# Fitting a nanobody to a charged helical surface

A helical surface that mixes oily side chains with acids and bases poses a double problem: a binder must cover the oily parts without stranding a charge away from water. The target here was a LysR family transcriptional regulator from Bacillota, or possibly one domain of it.

Target sequence: MRYKLKIQIGNNEPNFGKGVVELLELCDKYGSLSKAYKEMGMSNSKAWKIIKRAQEDLGYELVHTTSGGSLGGGSQLTLEGKELVRKYKLFQEKIEMYSEQVFKEVFENE

Starting nanobody: QVQLVESGGGLVQAGGSLRLSCAASGSLTDIDIAGWYRQAPGKQRELVAAIFDGDKTIYADSVKGRFTLSRDNAKNTVYLQMNSLKPEDTAVYYCNVMSYGSYWGQGTQVTVSS

Nothing here was measured; every structure and outcome is a prediction. Numbering runs sequentially along each chain, not by an antibody scheme, and residues are the binder's unless assigned to the target. In each trial, a script made replacements in the template, the best design so far.

## Trial 1: leucine in place of Phe52 and Ser102, phenylalanine in place of Tyr59

With these replacements applied, predicted binding was greatly reduced. Phe52 had rested against target Met97, Tyr98 and Gln101, Ser102 had hydrogen-bonded to target Glu93, and Tyr59 had grazed target Lys104. The variant could not be placed reliably, leaving the cause unresolved.

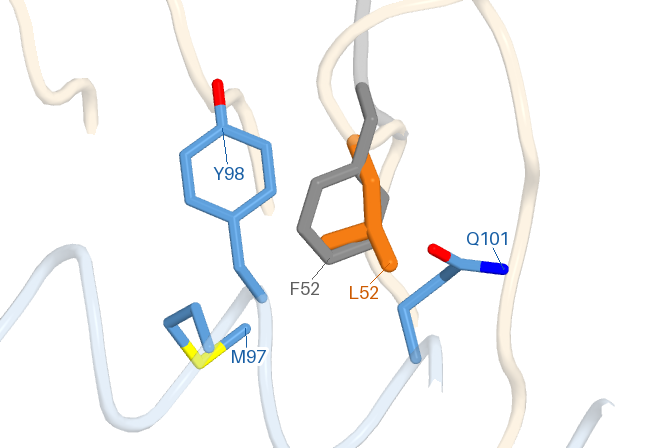
Leucine (orange) in place of Phe52 (gray), overlaid on the template's pose beside target Met97, Tyr98 and Gln101 (blue). Each close-up shows one of several predicted models, with close polar atoms joined by dashes; the description keeps to bonds found in a majority of the models.

## Trial 2: isoleucine in place of Leu28, leucine in place of Met98

In predicted binding, this pair made the nanobody superior to the template, and both were carried forward. Leu98, in CDR3, kept methionine's contacts with target Glu93 and Lys94, while Asp32 gained packing and a hydrogen bond with target Tyr98. Position 28 made no lasting contact either way. The less flexible leucine may have seated the interface better, though neither replacement was tested alone.

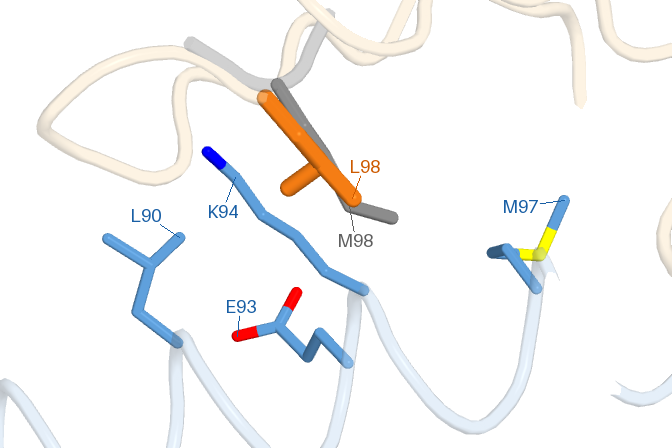
Leucine in place of Met98, with target Leu90, Glu93, Lys94 and Met97.

## Trial 3: proline in place of Asp53, tyrosine in place of Gly101

The computed verdict was destabilizing for binding. Tyr101 leaned on target Arg86, which glycine had only brushed, and Pro53 just reached target Tyr98. Losses elsewhere perhaps outweighed this, including Lys56's salt bridge to target Glu105 and Ser99's backbone hydrogen bond to target Lys94.

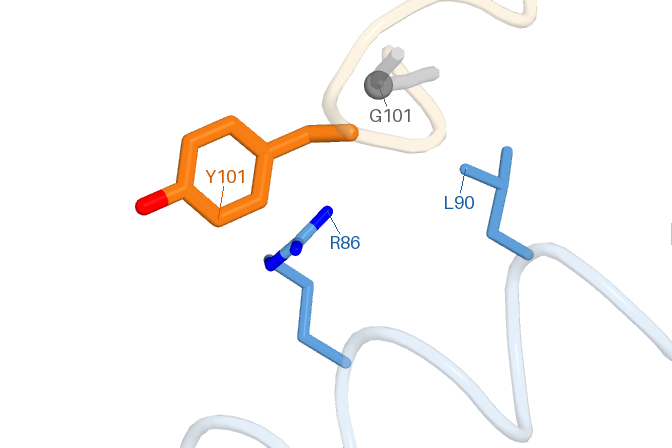
Tyrosine in place of Gly101, with target Arg86 and Leu90.

## Trial 4: proline in place of Asp53, arginine in place of Lys56, tyrosine in place of Gly101

The modelled interaction with the target suffered. Pro53 and Tyr101 behaved as before, while Arg56 traded lysine's salt bridge for packing and a hydrogen bond with target Gln101. Framework contacts shifted and Asp32 let go of target Tyr98, suggesting a less favorable seating.

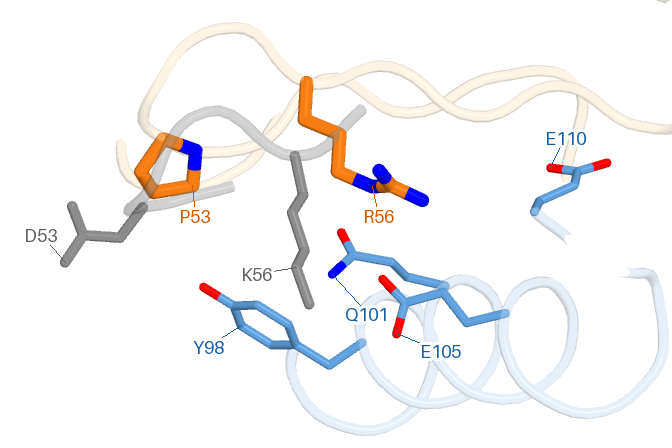
Arginine in place of Lys56 and proline in place of Asp53, with target Tyr98, Gln101 and Glu105.

## Trial 5: proline in place of Asp53, glutamate in place of Tyr100, tyrosine in place of Gly101

In this variant, the predicted interaction was strengthened, and all three replacements entered the template. Only Glu100 distinguished it from trial 3, so glutamate made the difference in this setting. It kept tyrosine's backbone hydrogen bond to target Arg86, against which Tyr101 again lay. An acid near that positive side chain plausibly added attraction, although no salt bridge appeared.

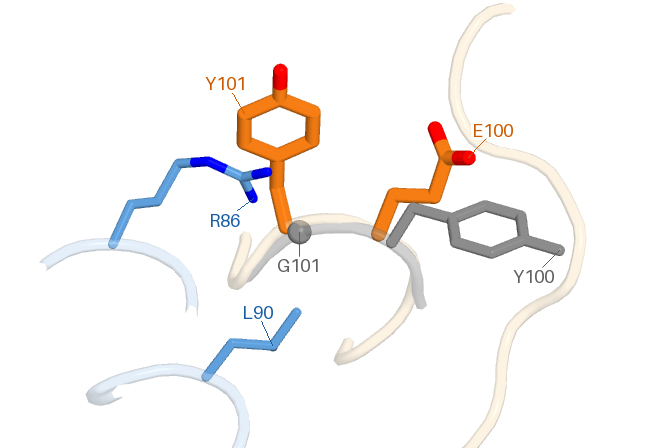
Glutamate in place of Tyr100 and tyrosine in place of Gly101, with target Arg86 and Leu90.

## Trial 6: serine in place of Asp30, aspartate in place of Ile33, glycine in place of Asp55

The predicted outcome for engagement was a large loss, with no dependable pose. Of the original residues, only Ile33 in CDR1 had made steady contact, against target Lys94, Met97 and Tyr98. Burying a charge on that largely oily patch was probably costly.

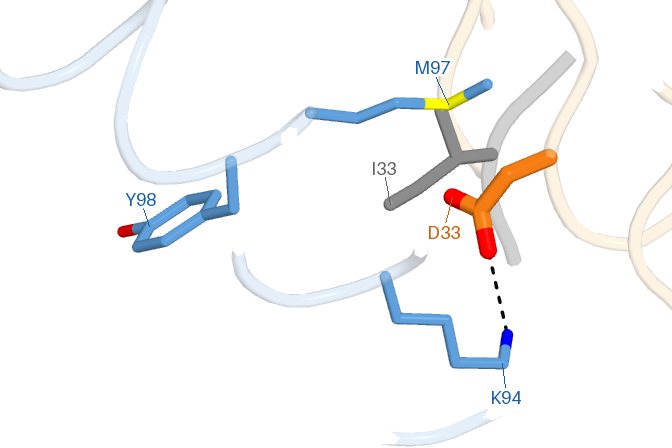
Aspartate in place of Ile33, with target Lys94, Met97 and Tyr98.

## Trial 7: leucine in place of Phe52, valine in place of Pro53 and Asn96

With these applied, computed binding fell sharply. Leu52 kept phenylalanine's partners, Val53 pressed closer to target Tyr98, and position 96 stayed marginal. Despite gains elsewhere, Asp32 lost target Tyr98 and Ile58 lost target Lys104. Leucine may have been a poor substitute for a broad, flat ring.

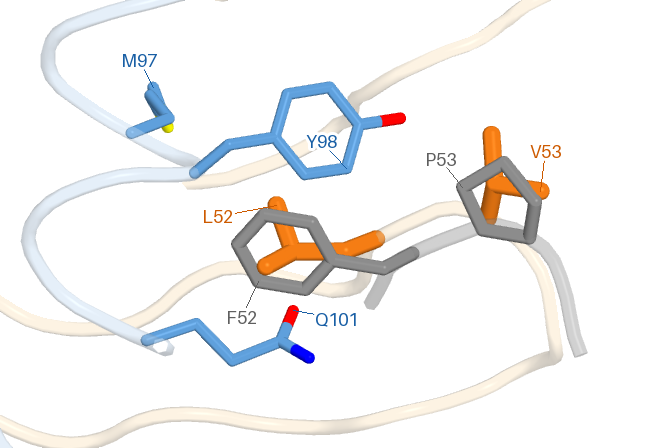
Leucine in place of Phe52 and valine in place of Pro53, with target Met97, Tyr98 and Gln101.

## Trial 8: aspartate in place of Ile31, asparagine in place of Lys56, methionine in place of Leu98

In expected binding, this variant was far inferior to the template. Met98 additionally reached target Leu90 and Met97, but the shorter Asn56 scarcely met target Gln101, where lysine had rested. Asp32 lost its salt bridge to target Lys94 and hydrogen bond to target Tyr98. Asp31, though out of contact, may have disturbed that loop.

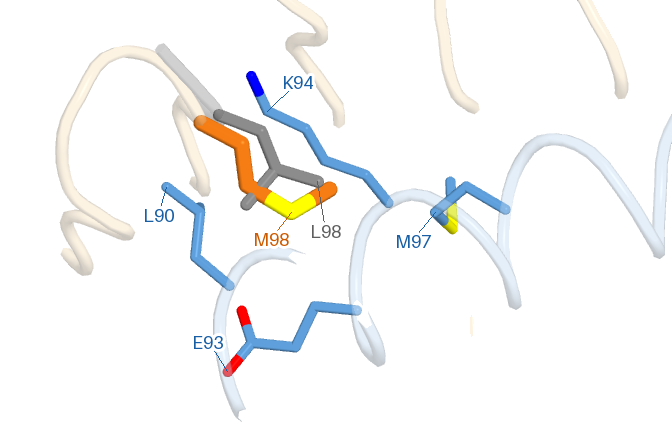
Methionine in place of Leu98, with target Leu90, Glu93, Lys94 and Met97.

## Trial 9: tryptophan in place of Leu98, glycine in place of Tyr101

The predicted verdict was strongly destabilizing. Trp98 added contact with target Leu90, but Gly101 gave up target Arg86, and both Ser99 and Glu100 lost their backbone hydrogen bonds to the target. Added bulk and flexibility together may have reshaped CDR3.

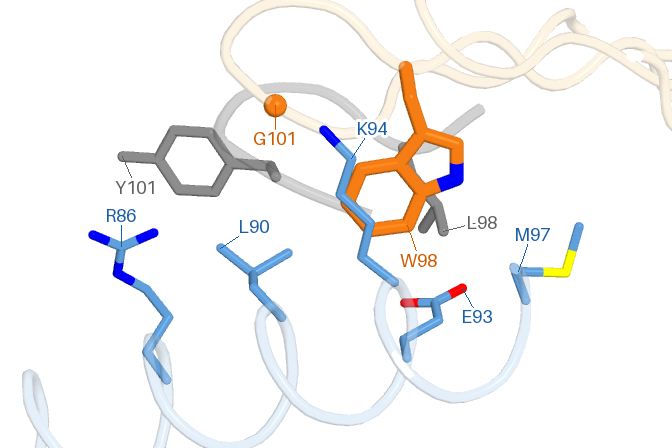
Tryptophan in place of Leu98 and glycine in place of Tyr101, with target Arg86, Leu90 and Lys94.

## Trial 10: serine in place of Phe52, aspartate in place of Ser99, tryptophan in place of Tyr101

The computed interaction suffered badly, and no credible arrangement emerged. Small, polar serine presumably could not replace Phe52's ring over target Met97 and Tyr98, though the replacements facing target Lys94 and Arg86 may also have mattered.

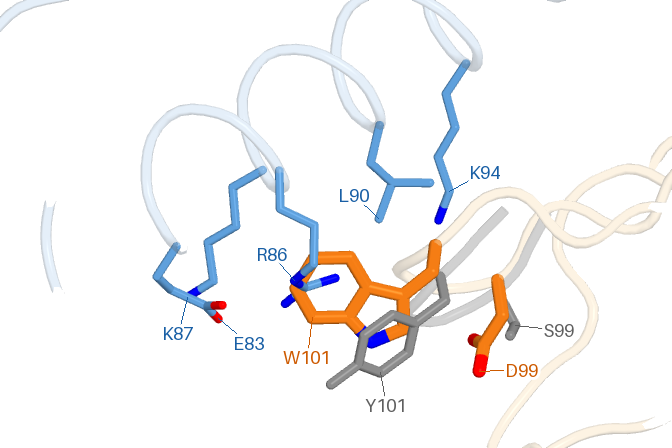
Tryptophan in place of Tyr101 and aspartate in place of Ser99, overlaid on the template's pose beside target Arg86, Leu90 and Lys94.

## Trial 11: leucine in place of Ile33, lysine in place of Phe52

In this variant, the modelled interaction was much weakened, and its geometry was uncertain. Both original residues had covered target Met97 and Tyr98. Lysine's charge seemed the likelier problem there, but leucine's different branching could have contributed.

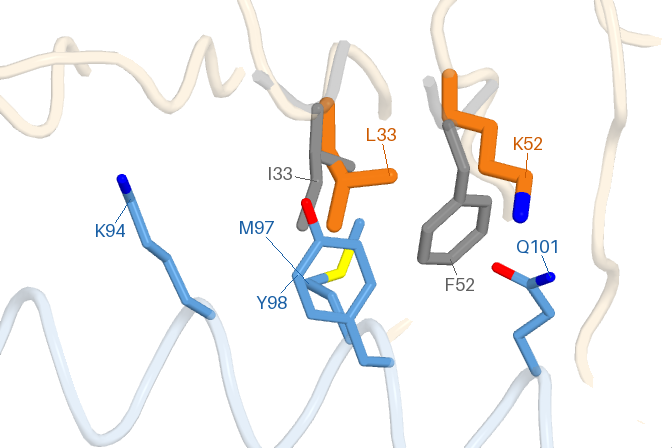
Leucine in place of Ile33 and lysine in place of Phe52, with target Met97 and Tyr98.

## Trial 12: leucine in place of Lys56, serine in place of Asn96, isoleucine in place of Leu98

The expected outcome for engagement was a heavy loss. Lys56 had lain against target Gln101 and Leu98 against target Glu93 and Lys94, while Asn96 was peripheral. Without a trustworthy pose, contacts could not explain the drop.

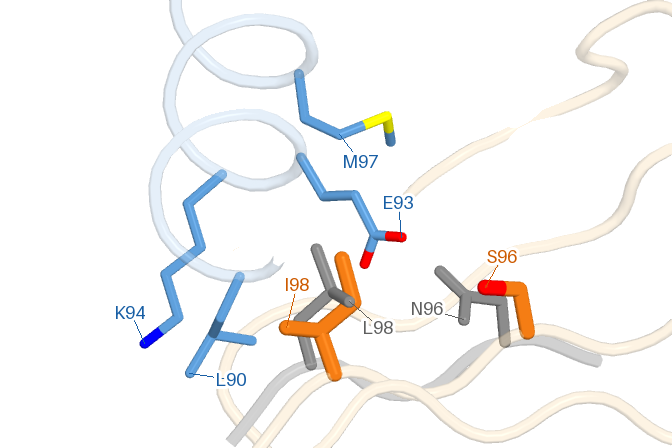
Isoleucine in place of Leu98 and serine in place of Asn96, with target Glu93 and Lys94.

## Trial 13: serine in place of Pro53, threonine in place of Tyr101

With both applied, predicted binding was greatly reduced. Ser53 grazed target Tyr98 as proline had, while Thr101 only skimmed target Arg86 and Leu90. Losing a ring against arginine's flat charged group, or proline's rigidity, could have been responsible.

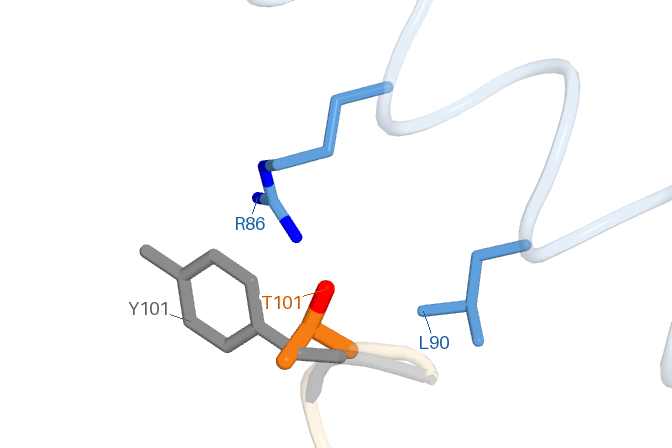
Threonine in place of Tyr101, with target Arg86 and Leu90.

## Trial 14: isoleucine in place of Leu98, glycine in place of Tyr101

In modelled binding, this pair left the nanobody inferior to the template. Ile98 retained target Glu93 and Lys94, but Gly101 lost target Arg86. The setback was milder than in trial 9, suggesting that isoleucine fitted position 98 better than tryptophan.

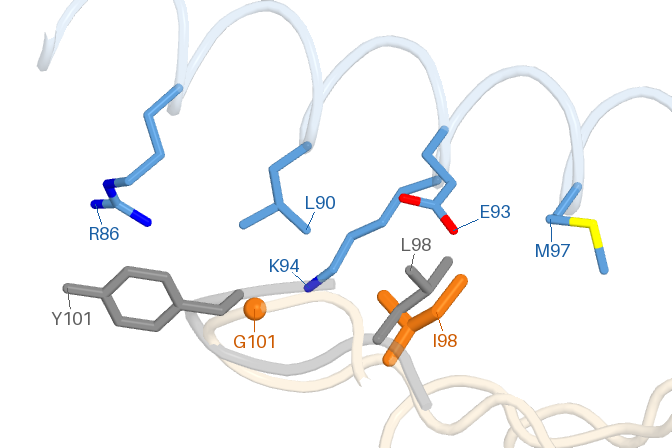
Isoleucine in place of Leu98 and glycine in place of Tyr101, with target Arg86, Glu93 and Lys94.

## Trial 15: alanine in place of Ile33, isoleucine in place of Pro53 and Ser99

The computed verdict was severely destabilizing, with no convincing pose. Alanine probably left a gap where Ile33 had met target Lys94, Met97 and Tyr98, although the new isoleucines might also have crowded that patch.

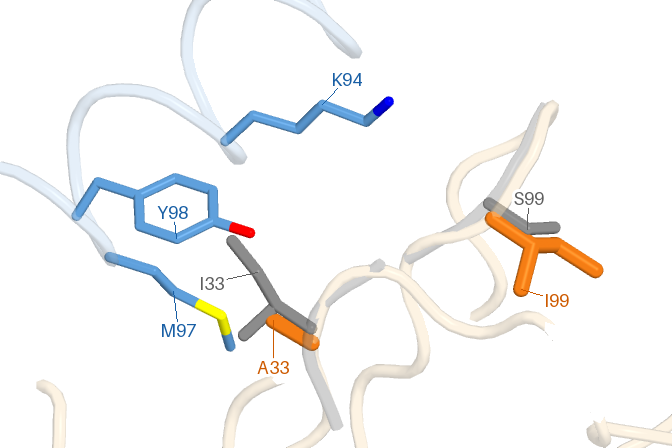
Alanine in place of Ile33 and isoleucine in place of Ser99, with target Lys94, Met97 and Tyr98.

## Trial 16: arginine in place of Asp32, glycine in place of Ser99

The predicted interaction suffered greatly, and the binder's placement was unclear. Both original residues had held target Lys94. Arginine would confront it with a like charge, and glycine may have loosened the hydrogen-bonding backbone.

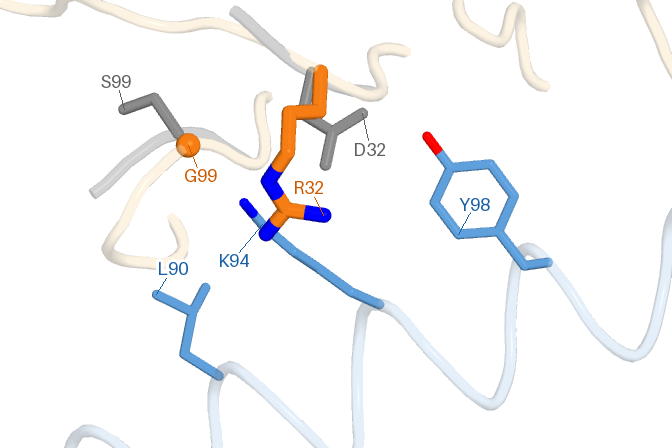
Arginine in place of Asp32 and glycine in place of Ser99, overlaid on the template's pose beside target Lys94 and Tyr98.

## Trial 17: tryptophan in place of Asp32, alanine in place of Tyr101

In this variant, the computed interaction was weakened. Trp32 kept none of aspartate's links to target Lys94 and Tyr98, and Ala101 hardly reached target Arg86. The contacts did not explain why this cost less than trial 13.

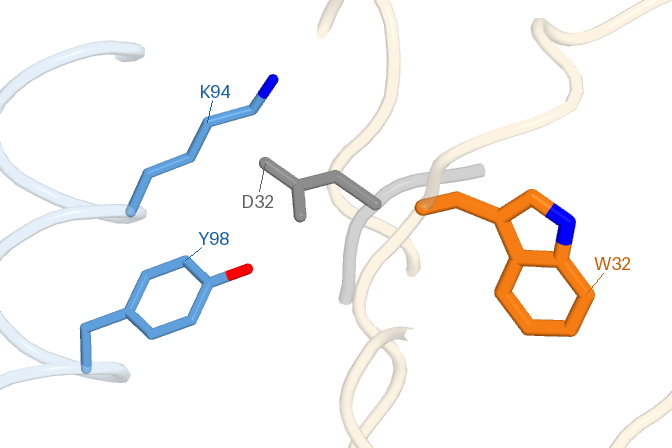
Tryptophan in place of Asp32, with target Lys94 and Tyr98.

## Trial 18: leucine in place of Phe52, arginine in place of Ser99

The modelled outcome for engagement was a large loss. Both positions kept their partners, yet Asp32 lost its salt bridge to target Lys94 and hydrogen bond to target Tyr98. Arginine's nearby charge or leucine's smaller surface may have shifted the fit.

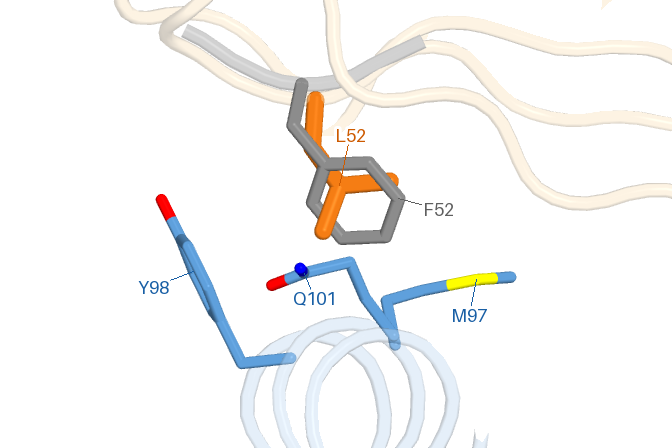
Leucine in place of Phe52, with target Met97, Tyr98 and Gln101.

## Trial 19: asparagine in place of Asp32, glutamate in place of Phe52, leucine in place of Tyr101

With these applied, expected binding dropped steeply, and no reliable pose remained. The replacements neutralized the partner of target Lys94, put a charge opposite target Met97, and removed the ring beside target Arg86. Any could have hurt.

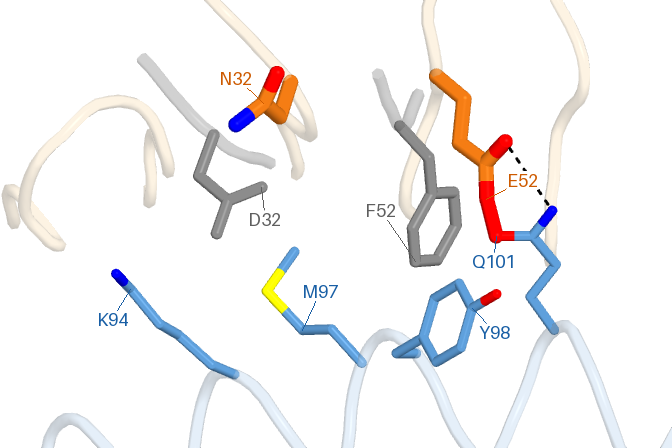
Glutamate in place of Phe52 and asparagine in place of Asp32, with target Lys94, Met97 and Tyr98.

## What this target wants from a binder

The best design came from trial 5, carrying Ile28, Pro53, Leu98, Glu100 and Tyr101. It was predicted to bind far better than the start, with moderate confidence in its interface.

Final sequence: QVQLVESGGGLVQAGGSLRLSCAASGSITDIDIAGWYRQAPGKQRELVAAIFPGDKTIYADSVKGRFTLSRDNAKNTVYLQMNSLKPEDTAVYYCNVLSEYSYWGQGTQVTVSS

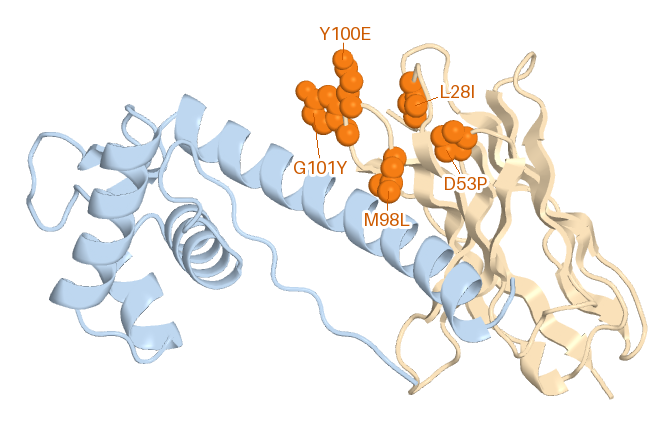
The final complex, with the target pale blue, the binder pale orange and the replaced side chains as orange spheres.

The predictions favor a hydrophobic center, with Ile33 and aromatic Phe52 over target Met97 and Tyr98, flanked by Leu47, Ile58 and a medium-sized Leu98. Around it, they favor an acid at 32 for target Lys94 and Tyr98, Ser99's backbone bond to target Lys94, and Ser102's hydrogen bond to target Glu93. Near target Arg86, they prefer glutamate at 100 together with tyrosine at 101.

They disfavor charged or smaller residues at 33 and 52, arginine facing target Lys94, and loss of the ring at 101. Because replacements came in groups, most of these preferences remain inferences.